Client: The target is a type III secretion system chaperone from Hydrogenophaga, possibly just one domain of it. Its sequence is: MPCLITEEDAAQLLEQAQLSLGEVVHFLHPQPGHWCALFPDGESFQLEWSRQWTRLVLIADLGSPAQGREREALNLALSYNALWRQIGNLRMARDGGAGALTLIGELGPSHAEPKAFEAALVHFDGMRRWWRVALARVGDEPLEHTVSASLWAARV

The starting design is a 68-residue minibinder: MTLNEKYEKIFDIAMDAAEELAKLSSKKEALKEVEKTVKKFKKEGKIDPNFLMDALLGAIAMILYEKN

Backbone model:
């Protein structure tokens, strides 16, 4: 029965996800309890087993805000975190080094089913990529024209 | 199309939808309409509904909280 309670459980789930995702992503395992998800375009994120908190932690670099936009970007990140009831297991934080923002996700027992685990990884990567675009465009004017629901769906 | 180009399109779609939702009278109403929009797109099967939900919430945060 699938579980996500130990580092070994996480390793097994990641091995299964590697098989299922095929050539979309490659998981490196540089040291015990740590993995790196590598994508063909050179993008990556880190995974770390937290023994203390019994969860797999996903960590992605979202980049630094444009010069002069740091306050606005940080306010946006905090505003996003305030929507925790809707976003669930994701949050934004600031890495103290270069002022870069990070996306943090946590996977626990509710993600232990292999398909749910895989879906959570894909979701985290999608949100990582979305936030990198969004943070690069902080301060841009929103589009004034809306599209119909049918055109909106067709755009993706 | 590159993966980055795909996410730029998703960003634009999310911002367009959030801009329309921001015309609603309250943040609570906007969040409720996000849920309805996600359910509609789930029926159409074109995009992961959880990803769409989070992207729309991000776009709404950009529009509503920047204006405050």
């Amino acid at each position: 029965m699938p579980c996500l309670i130990t580092e070994e459980d996480a390793a097994q789930l990641l091995e299964q996800a590697q098989l299922s995702l095929g050539e979309v992503v490659h998981f490196l395992h540089p040291q015990p309890g740590h993995w790196c998800a590598l994508f063909p375009d050179g993008e990556s994120f880190q995974l770390e087993w937290s023994r203390q908190w019994t969860r797999l932690v996903l960590i992605a670099d979202l980049g630094s805000p444009a010069q002069g936009r740091e306050r606005e970007a940080l306010n946006l990140a905090l505003s996003y975190n305030a929507l925790w009831r809707q976003i669930g297991n994701l949050r934004m934080a600031r890495d103290g080094g270069a002022g870069a923002l990070t996306l943090i996700g946590e996977l626990g027992p509710s993600h232990a089913e292999p398909k749910a685990f895989e879906a959570a990884l894909v979701h985290f990567d999608g949100m990582r990529r979305w936030w990198r675009v969004a943070l690069a465009r902080v301060g841009d004017e929103p589009l004034e024209h809306t599209v119909s629901a049918s055109l909106w769906a067709a755009r993706v | 199309m590159t993966l980055n180009e795909k996410y730029e399109k998703i960003f634009d779609i999310a911002m367009d939808a959030a801009e329309e939702l921001a015309k609603l009278s309250s943040k609570k109403e906007a969040l409720k309409e996000v849920e309805k929009t996600v359910k509609k797109f789930k029926k159409e099967g074109k995009i992961d509904p959880n990803f769409l939900m989070d992207a729309l919430l991000g776009a709404i945060a950009m529009i509503l909280y920047e204006k405050n």

What is the site like?

Consultant: It is mostly helical, with nonpolar and aromatic target residues such as L76, L83, M127 and W130 alongside H123, R129 and R137. A loop adds L143 and W152. The binder meets it mainly through helices 1 and 3. All structures and binding effects here are model predictions, so experiments might show something different. Each mutant is built on and compared with the reference, meaning the best design so far.

Client: What do binder mutations F11→I, in helix 1, and K46→L, in a loop, do?

Consultant: Computed binding goes down. F11 rests against target W130, V133, A134 and R137, while K46 has no lasting contact. The mutant cannot be placed reliably, so its contacts are unknown and neither mutation can be singled out.

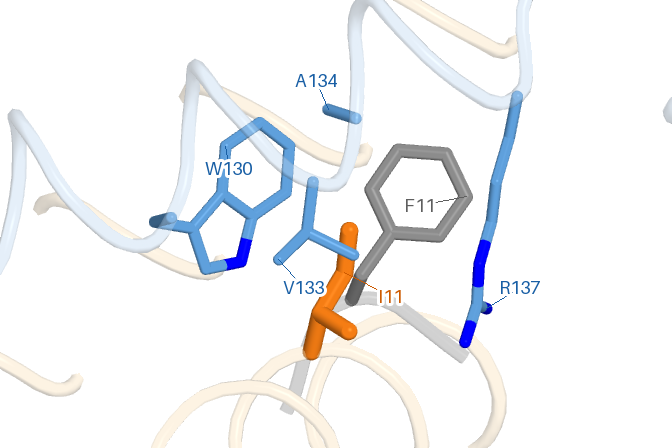
Binder F11→I is shown with target W130, V133, A134 and R137, with the old side chain gray, the new one orange and target residues blue. In every panel, a dashed line is a polar contact in that particular model; only those that persist from model to model count as bonds in the text.

Client: How about E8→Y and E20→L in helix 1, with E44→G in helix 2?

Consultant: That is a poorer predicted binder. Of these glutamates, only E8 steadily touches the target, at V133. The mutant has no dependable pose to explain the loss, though glycine may weaken helix 2.

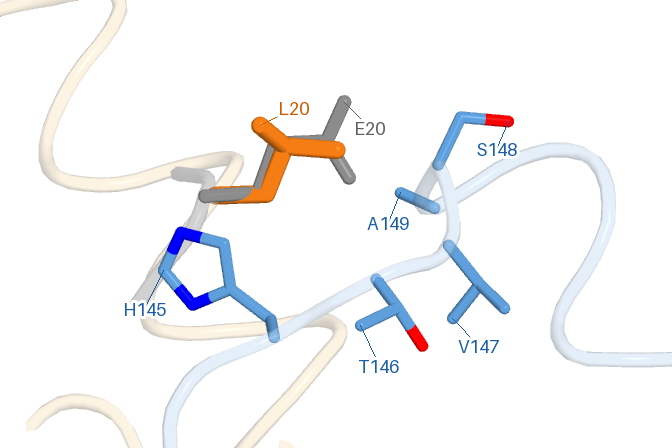
Binder E20→L appears beside target H145 through A149.

Client: And N50→I with A55→E, both in helix 3?

Consultant: Computed binding drops. N50 only grazes target H123, whereas A55 lies against target W130. The new placement is uncertain. Burying a charge beside that ring could be costly, but N50→I may also matter.

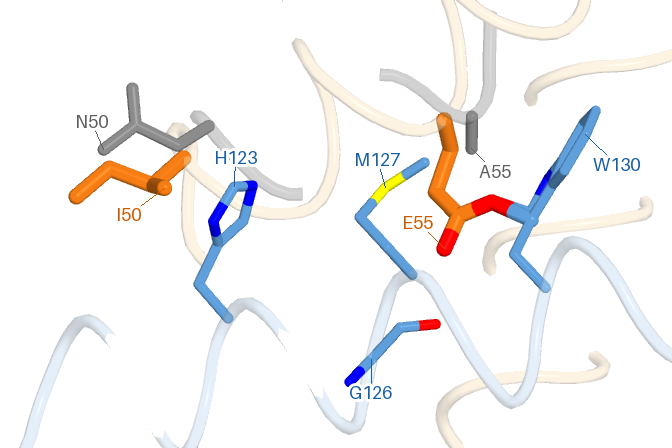
Binder A55→E and N50→I are drawn with target H123, G126, M127 and W130.

Client: What about F11→W alone?

Consultant: It makes a poorer predicted binder, with no trustworthy pose. The larger ring may not fit where phenylalanine meets target W130, V133, A134 and R137.

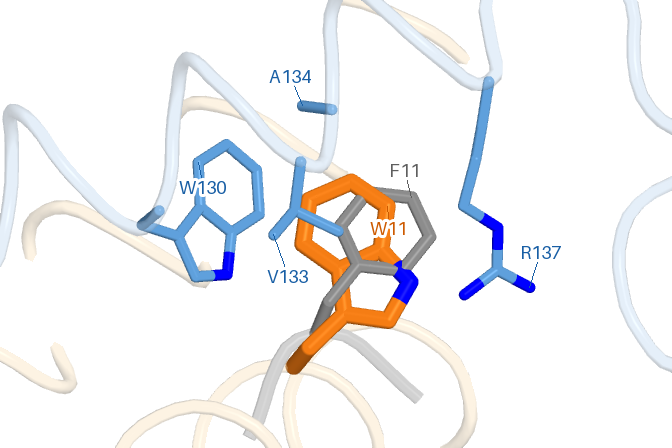
Binder F11→W, laid onto the reference pose, is shown with target W130, V133, A134 and R137.

Client: Suppose Y7→Q and D16→W in helix 1 come with L57→H in helix 3.

Consultant: Computed binding falls. In the reference, Y7 touches target G126 and R129, D16 touches target L143, and L57 meets target L83 and Q86. With these patches changing together and the new pose unresolved, the cause stays open.

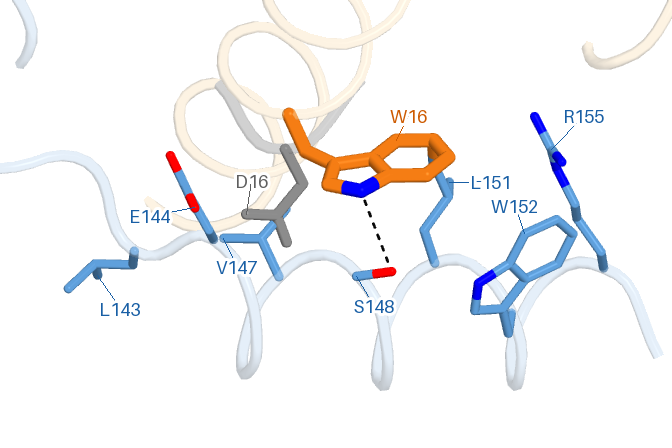
Binder D16→W is shown near target L143, E144, L151 and W152.

Client: What does Y7→K do by itself?

Consultant: The mutant is a poorer predicted binder and cannot be positioned with confidence. Lysine removes the ring lying against target G126 and R129, and its positive charge may repel that arginine.

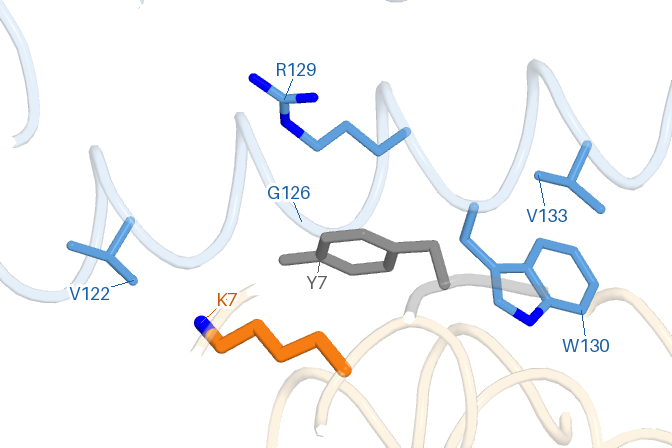
Binder Y7→K, laid onto the reference pose, appears with target G126, R129 and W130.

Client: And D12→Q in helix 1 with A61→S in helix 3?

Consultant: Computed binding goes down. D12 forms a salt bridge with target R137, which neutral glutamine cannot keep, and A61 just brushes target L76, Y80 and L83. Either mutation could be responsible, and there is no reliable pose to consult.

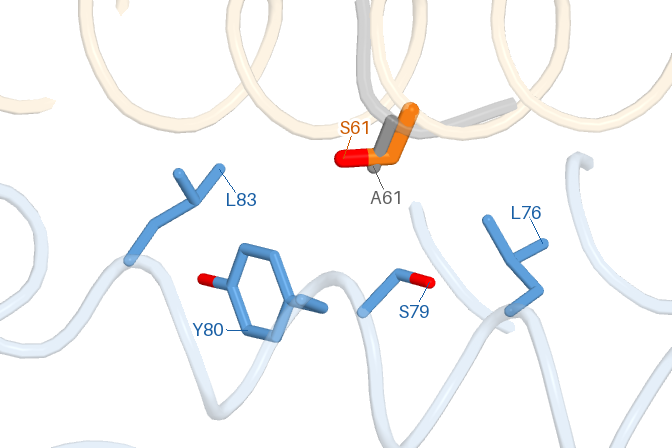
Binder A61→S is drawn with target L76, S79, Y80 and L83.

Client: What happens with D16→R, plus D54→V and I63→V in helix 3?

Consultant: The result is a poorer predicted binder, of uncertain placement. D16 originally touches target L143, and I63 has no steady partner. D54 lies against target M127 and hydrogen-bonds to target H123. Valine cannot make that bond, which may contribute. The starting design remains the reference.

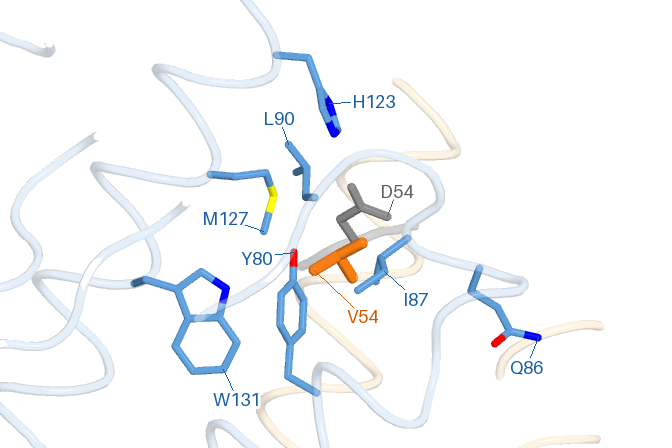
Binder D54→V is shown among target Y80, I87, H123 and M127.

Client: What about A55→V, G58→S and K67→R, all in helix 3?

Consultant: Computed binding goes up sharply, and all three enter the reference. V55 keeps alanine's contact with target W130 and adds M127. Where G58 only skims the surface, S58 nestles against target Y80, W130 and W131. Position 67 has no steady contact before or after.

Elsewhere, binder D54 gains a hydrogen bond to target Y80, and binder E8 a salt bridge to target R137, though some packing disappears, including binder F51 against target W130. Slightly larger side chains at 55 and 58 plausibly fill spare room, but no mutation is isolated.

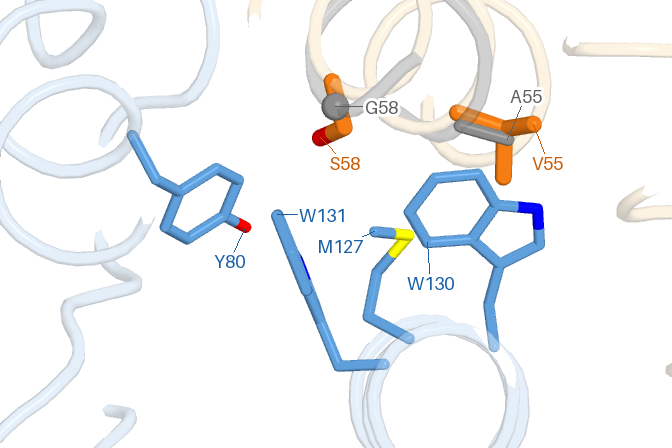
Binder G58→S and A55→V appear with target Y80, M127, W130 and W131.

Client: How does D54→N fare on that reference?

Consultant: It is a poorer predicted binder. Aspartate hydrogen-bonds to target Y80 and H123. Asparagine keeps the Y80 bond but merely touches H123, while binder M53 picks up target Q86. Since the shapes are so similar, the histidine probably prefers the charged carboxylate.

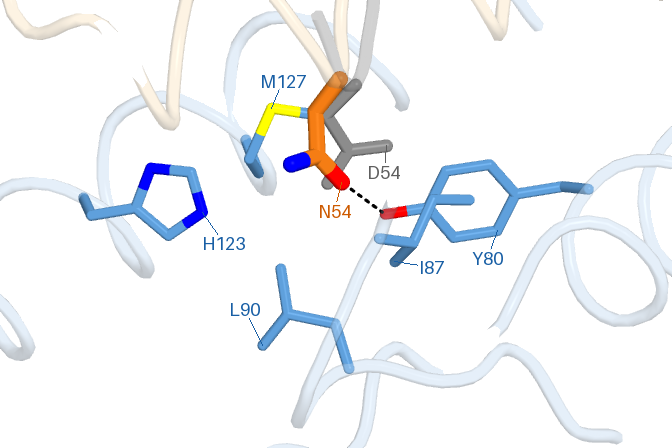
Binder D54→N is drawn with target Y80, I87, H123 and M127.

Client: And Y7→E?

Consultant: Computed binding declines. Glutamate forms a salt bridge with target R129 but gives up tyrosine's contacts with target G126 and W130. Binder L3 and E8 also lose packing, although binder E20 reaches target S148. A matching charge apparently cannot replace the ring's broad surface.

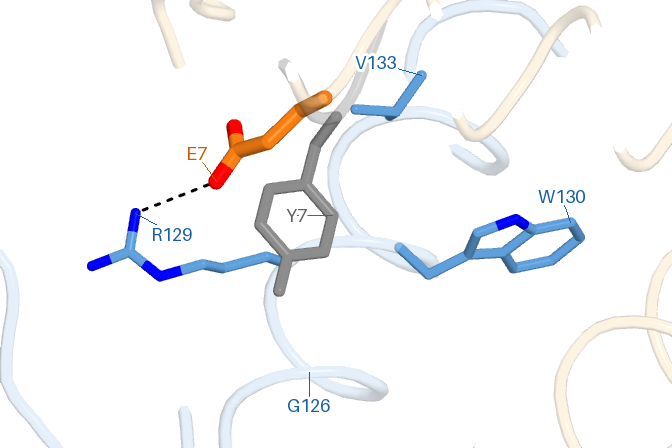
Binder Y7→E is shown beside target G126, R129, W130 and V133.

Client: What about Y7→V with K40→Y in helix 2?

Consultant: That pair gives a poorer predicted binder. V7 keeps target R129 and W130 and trades G126 for V133. K40 hydrogen-bonds to the backbone of target V156, whereas Y40 leans on target R155. New polar contacts appear elsewhere, but binder D54 loses target Y80 and binder V55 loses target M127. Those losses may outweigh the gains.

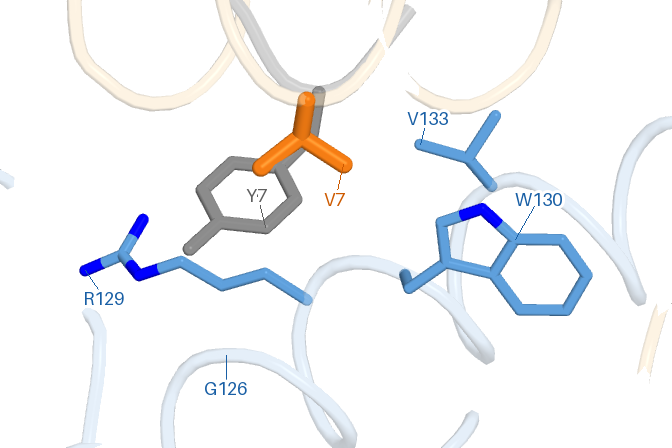
Binder Y7→V appears with target G126, R129, W130 and V133.

Client: And N50→Y, D54→N and V55→F together?

Consultant: Computed binding goes down steeply, and no credible pose emerges. N50 has only a glancing contact with target H123, but D54 bonds to target Y80 and H123, and V55 fits against target M127 and W130. D54→N is already unfavorable alone, and the added rings may crowd the interface.

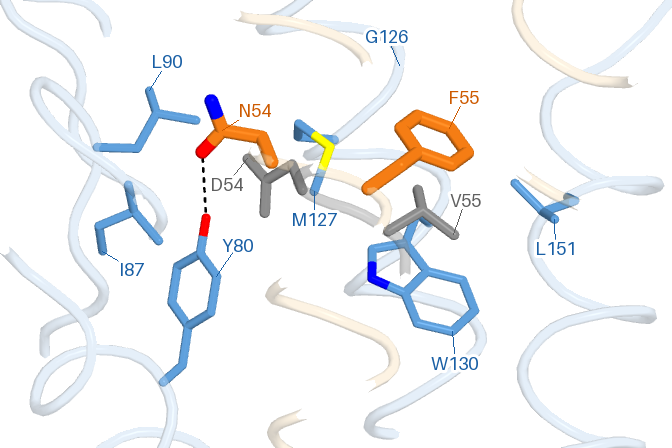
Binder D54→N and V55→F are drawn with target Y80, I87, M127 and W130.

Client: What do F11→N and L21→E in helix 1 do?

Consultant: They make a far better predicted binder, which becomes the reference. In place of phenylalanine's packing on target W130, V133, A134 and R137, N11 hydrogen-bonds to W130 and touches target W152. Neither residue at 21 has a lasting target contact.

The pose also shifts. Binder L3 moves from target R129 to V122, and binder Y7 leaves target W130, gaining V122 and a hydrogen bond to D125. A small polar residue at 11 may allow an arrangement that isoleucine and tryptophan do not, although L21→E and the changed helix 3 could contribute.

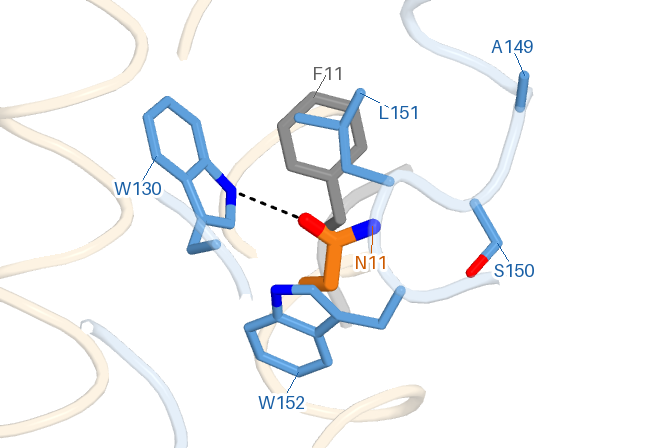
Binder F11→N, with the old binder laid onto the new pose, is shown with target W130 and A149 through W152.

Client: How does D54→N behave in this setting?

Consultant: Computed binding falls a long way. D54 still bonds to target Y80 and H123 and touches I87 and M127, while the asparagine mutant has no convincing placement. This again suggests that the charge matters, and shows that a mutation's predicted cost depends on the surrounding design.

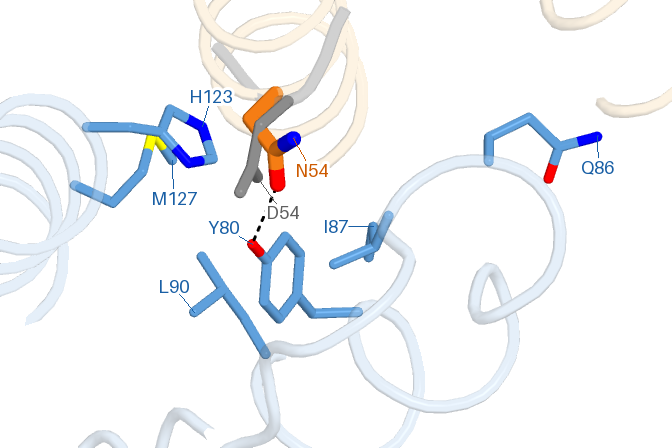
Binder D54→N appears among target Y80, Q86, I87, H123 and M127.

Client: And S58→F?

Consultant: It is a much poorer predicted binder, without a dependable pose. Serine sits against target W130 and W131, where there is probably too little room for a phenyl ring.

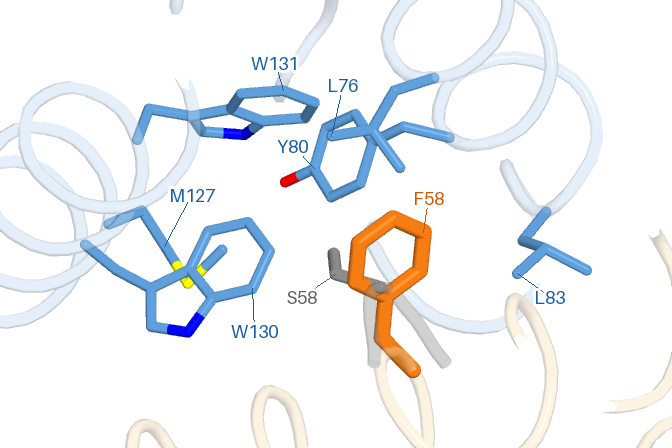
Binder S58→F is drawn with target L76, Y80, W130 and W131.

Client: What about M62→V in helix 3?

Consultant: Computed binding goes up, and V62 joins the reference. Both side chains touch target L76 and L143, but valine exchanges target A134 for W130 and W131. Binder M53 loses target Q86. The compact, branched side chain may fit the tryptophans better, with less flexibility to give up on binding.

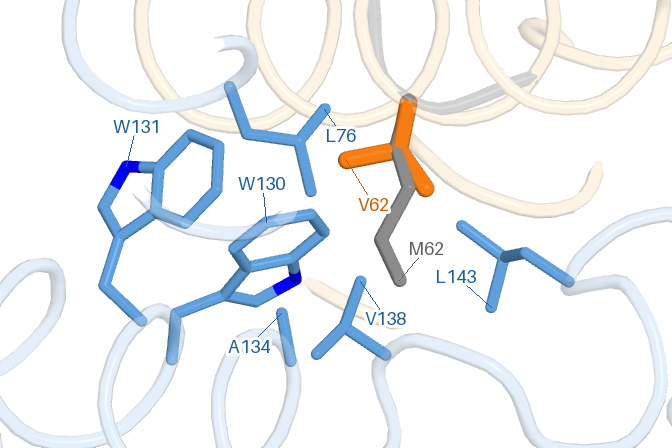
Binder M62→V is shown with target L76, W130, W131, A134 and L143.

Client: And F51→H with E66→Q, toward opposite ends of helix 3?

Consultant: That mutant is a far poorer predicted binder. F51 covers target V122, H123, G126 and M127, while H51 retains only H123. E66 lies against target P142 and L143 and bonds to the L143 backbone, whereas Q66 hardly reaches target G139 and L143. The pose shifts, and the losses include binder N11's bond to target W130. Both ends of the helix seem to loosen, though the mutations' shares cannot be separated.

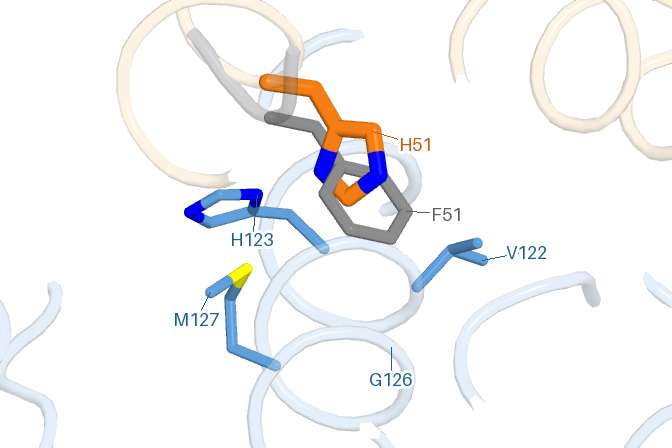
Binder F51→H appears beside target V122, H123, G126 and M127.

Client: Which design is best overall?

Consultant: The one carrying F11→N, L21→E, A55→V, G58→S, M62→V and K67→R. It is a far better predicted binder than the start, with a confidently modelled interface. Its sequence is: MTLNEKYEKINDIAMDAAEEEAKLSSKKEALKEVEKTVKKFKKEGKIDPNFLMDVLLSAIAVILYERN

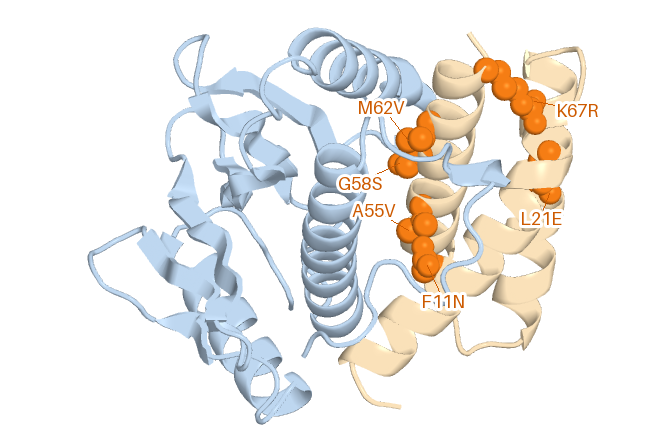
The whole final complex is shown with the target pale blue, the binder pale orange and side chains that differ from the start as orange spheres.

Client: So what does this target want from a binder?

Consultant: The predictions favor a helix presenting compact side chains to target Y80, M127, W130 and W131. Binder V55, S58, A59 and V62 serve that role, with S58 hydrogen-bonding to target W131 in the final model. Beside them, aspartate at 54 is favored, bonding to target Y80 and H123. Toward the helix ends, binder F51 covers the patch around target V122, E66 bonds to the backbone of target L143, and R67 pairs with target E144.

On helix 1, the predictions favor tyrosine at 7, which combines broad packing with a bond to target D125, and asparagine at 11, against target W130 and W152. Single mutations support Y7, D54 and V62 directly, while the gains with N11, V55 and S58 come from combinations.

The predictions argue against removing the charge at 54, trading the ring at 7 for a charged side chain, or putting a large ring at 58 or tryptophan at 11. Less directly, they disfavor charge or bulk at 55, and replacing F51 and E66 together.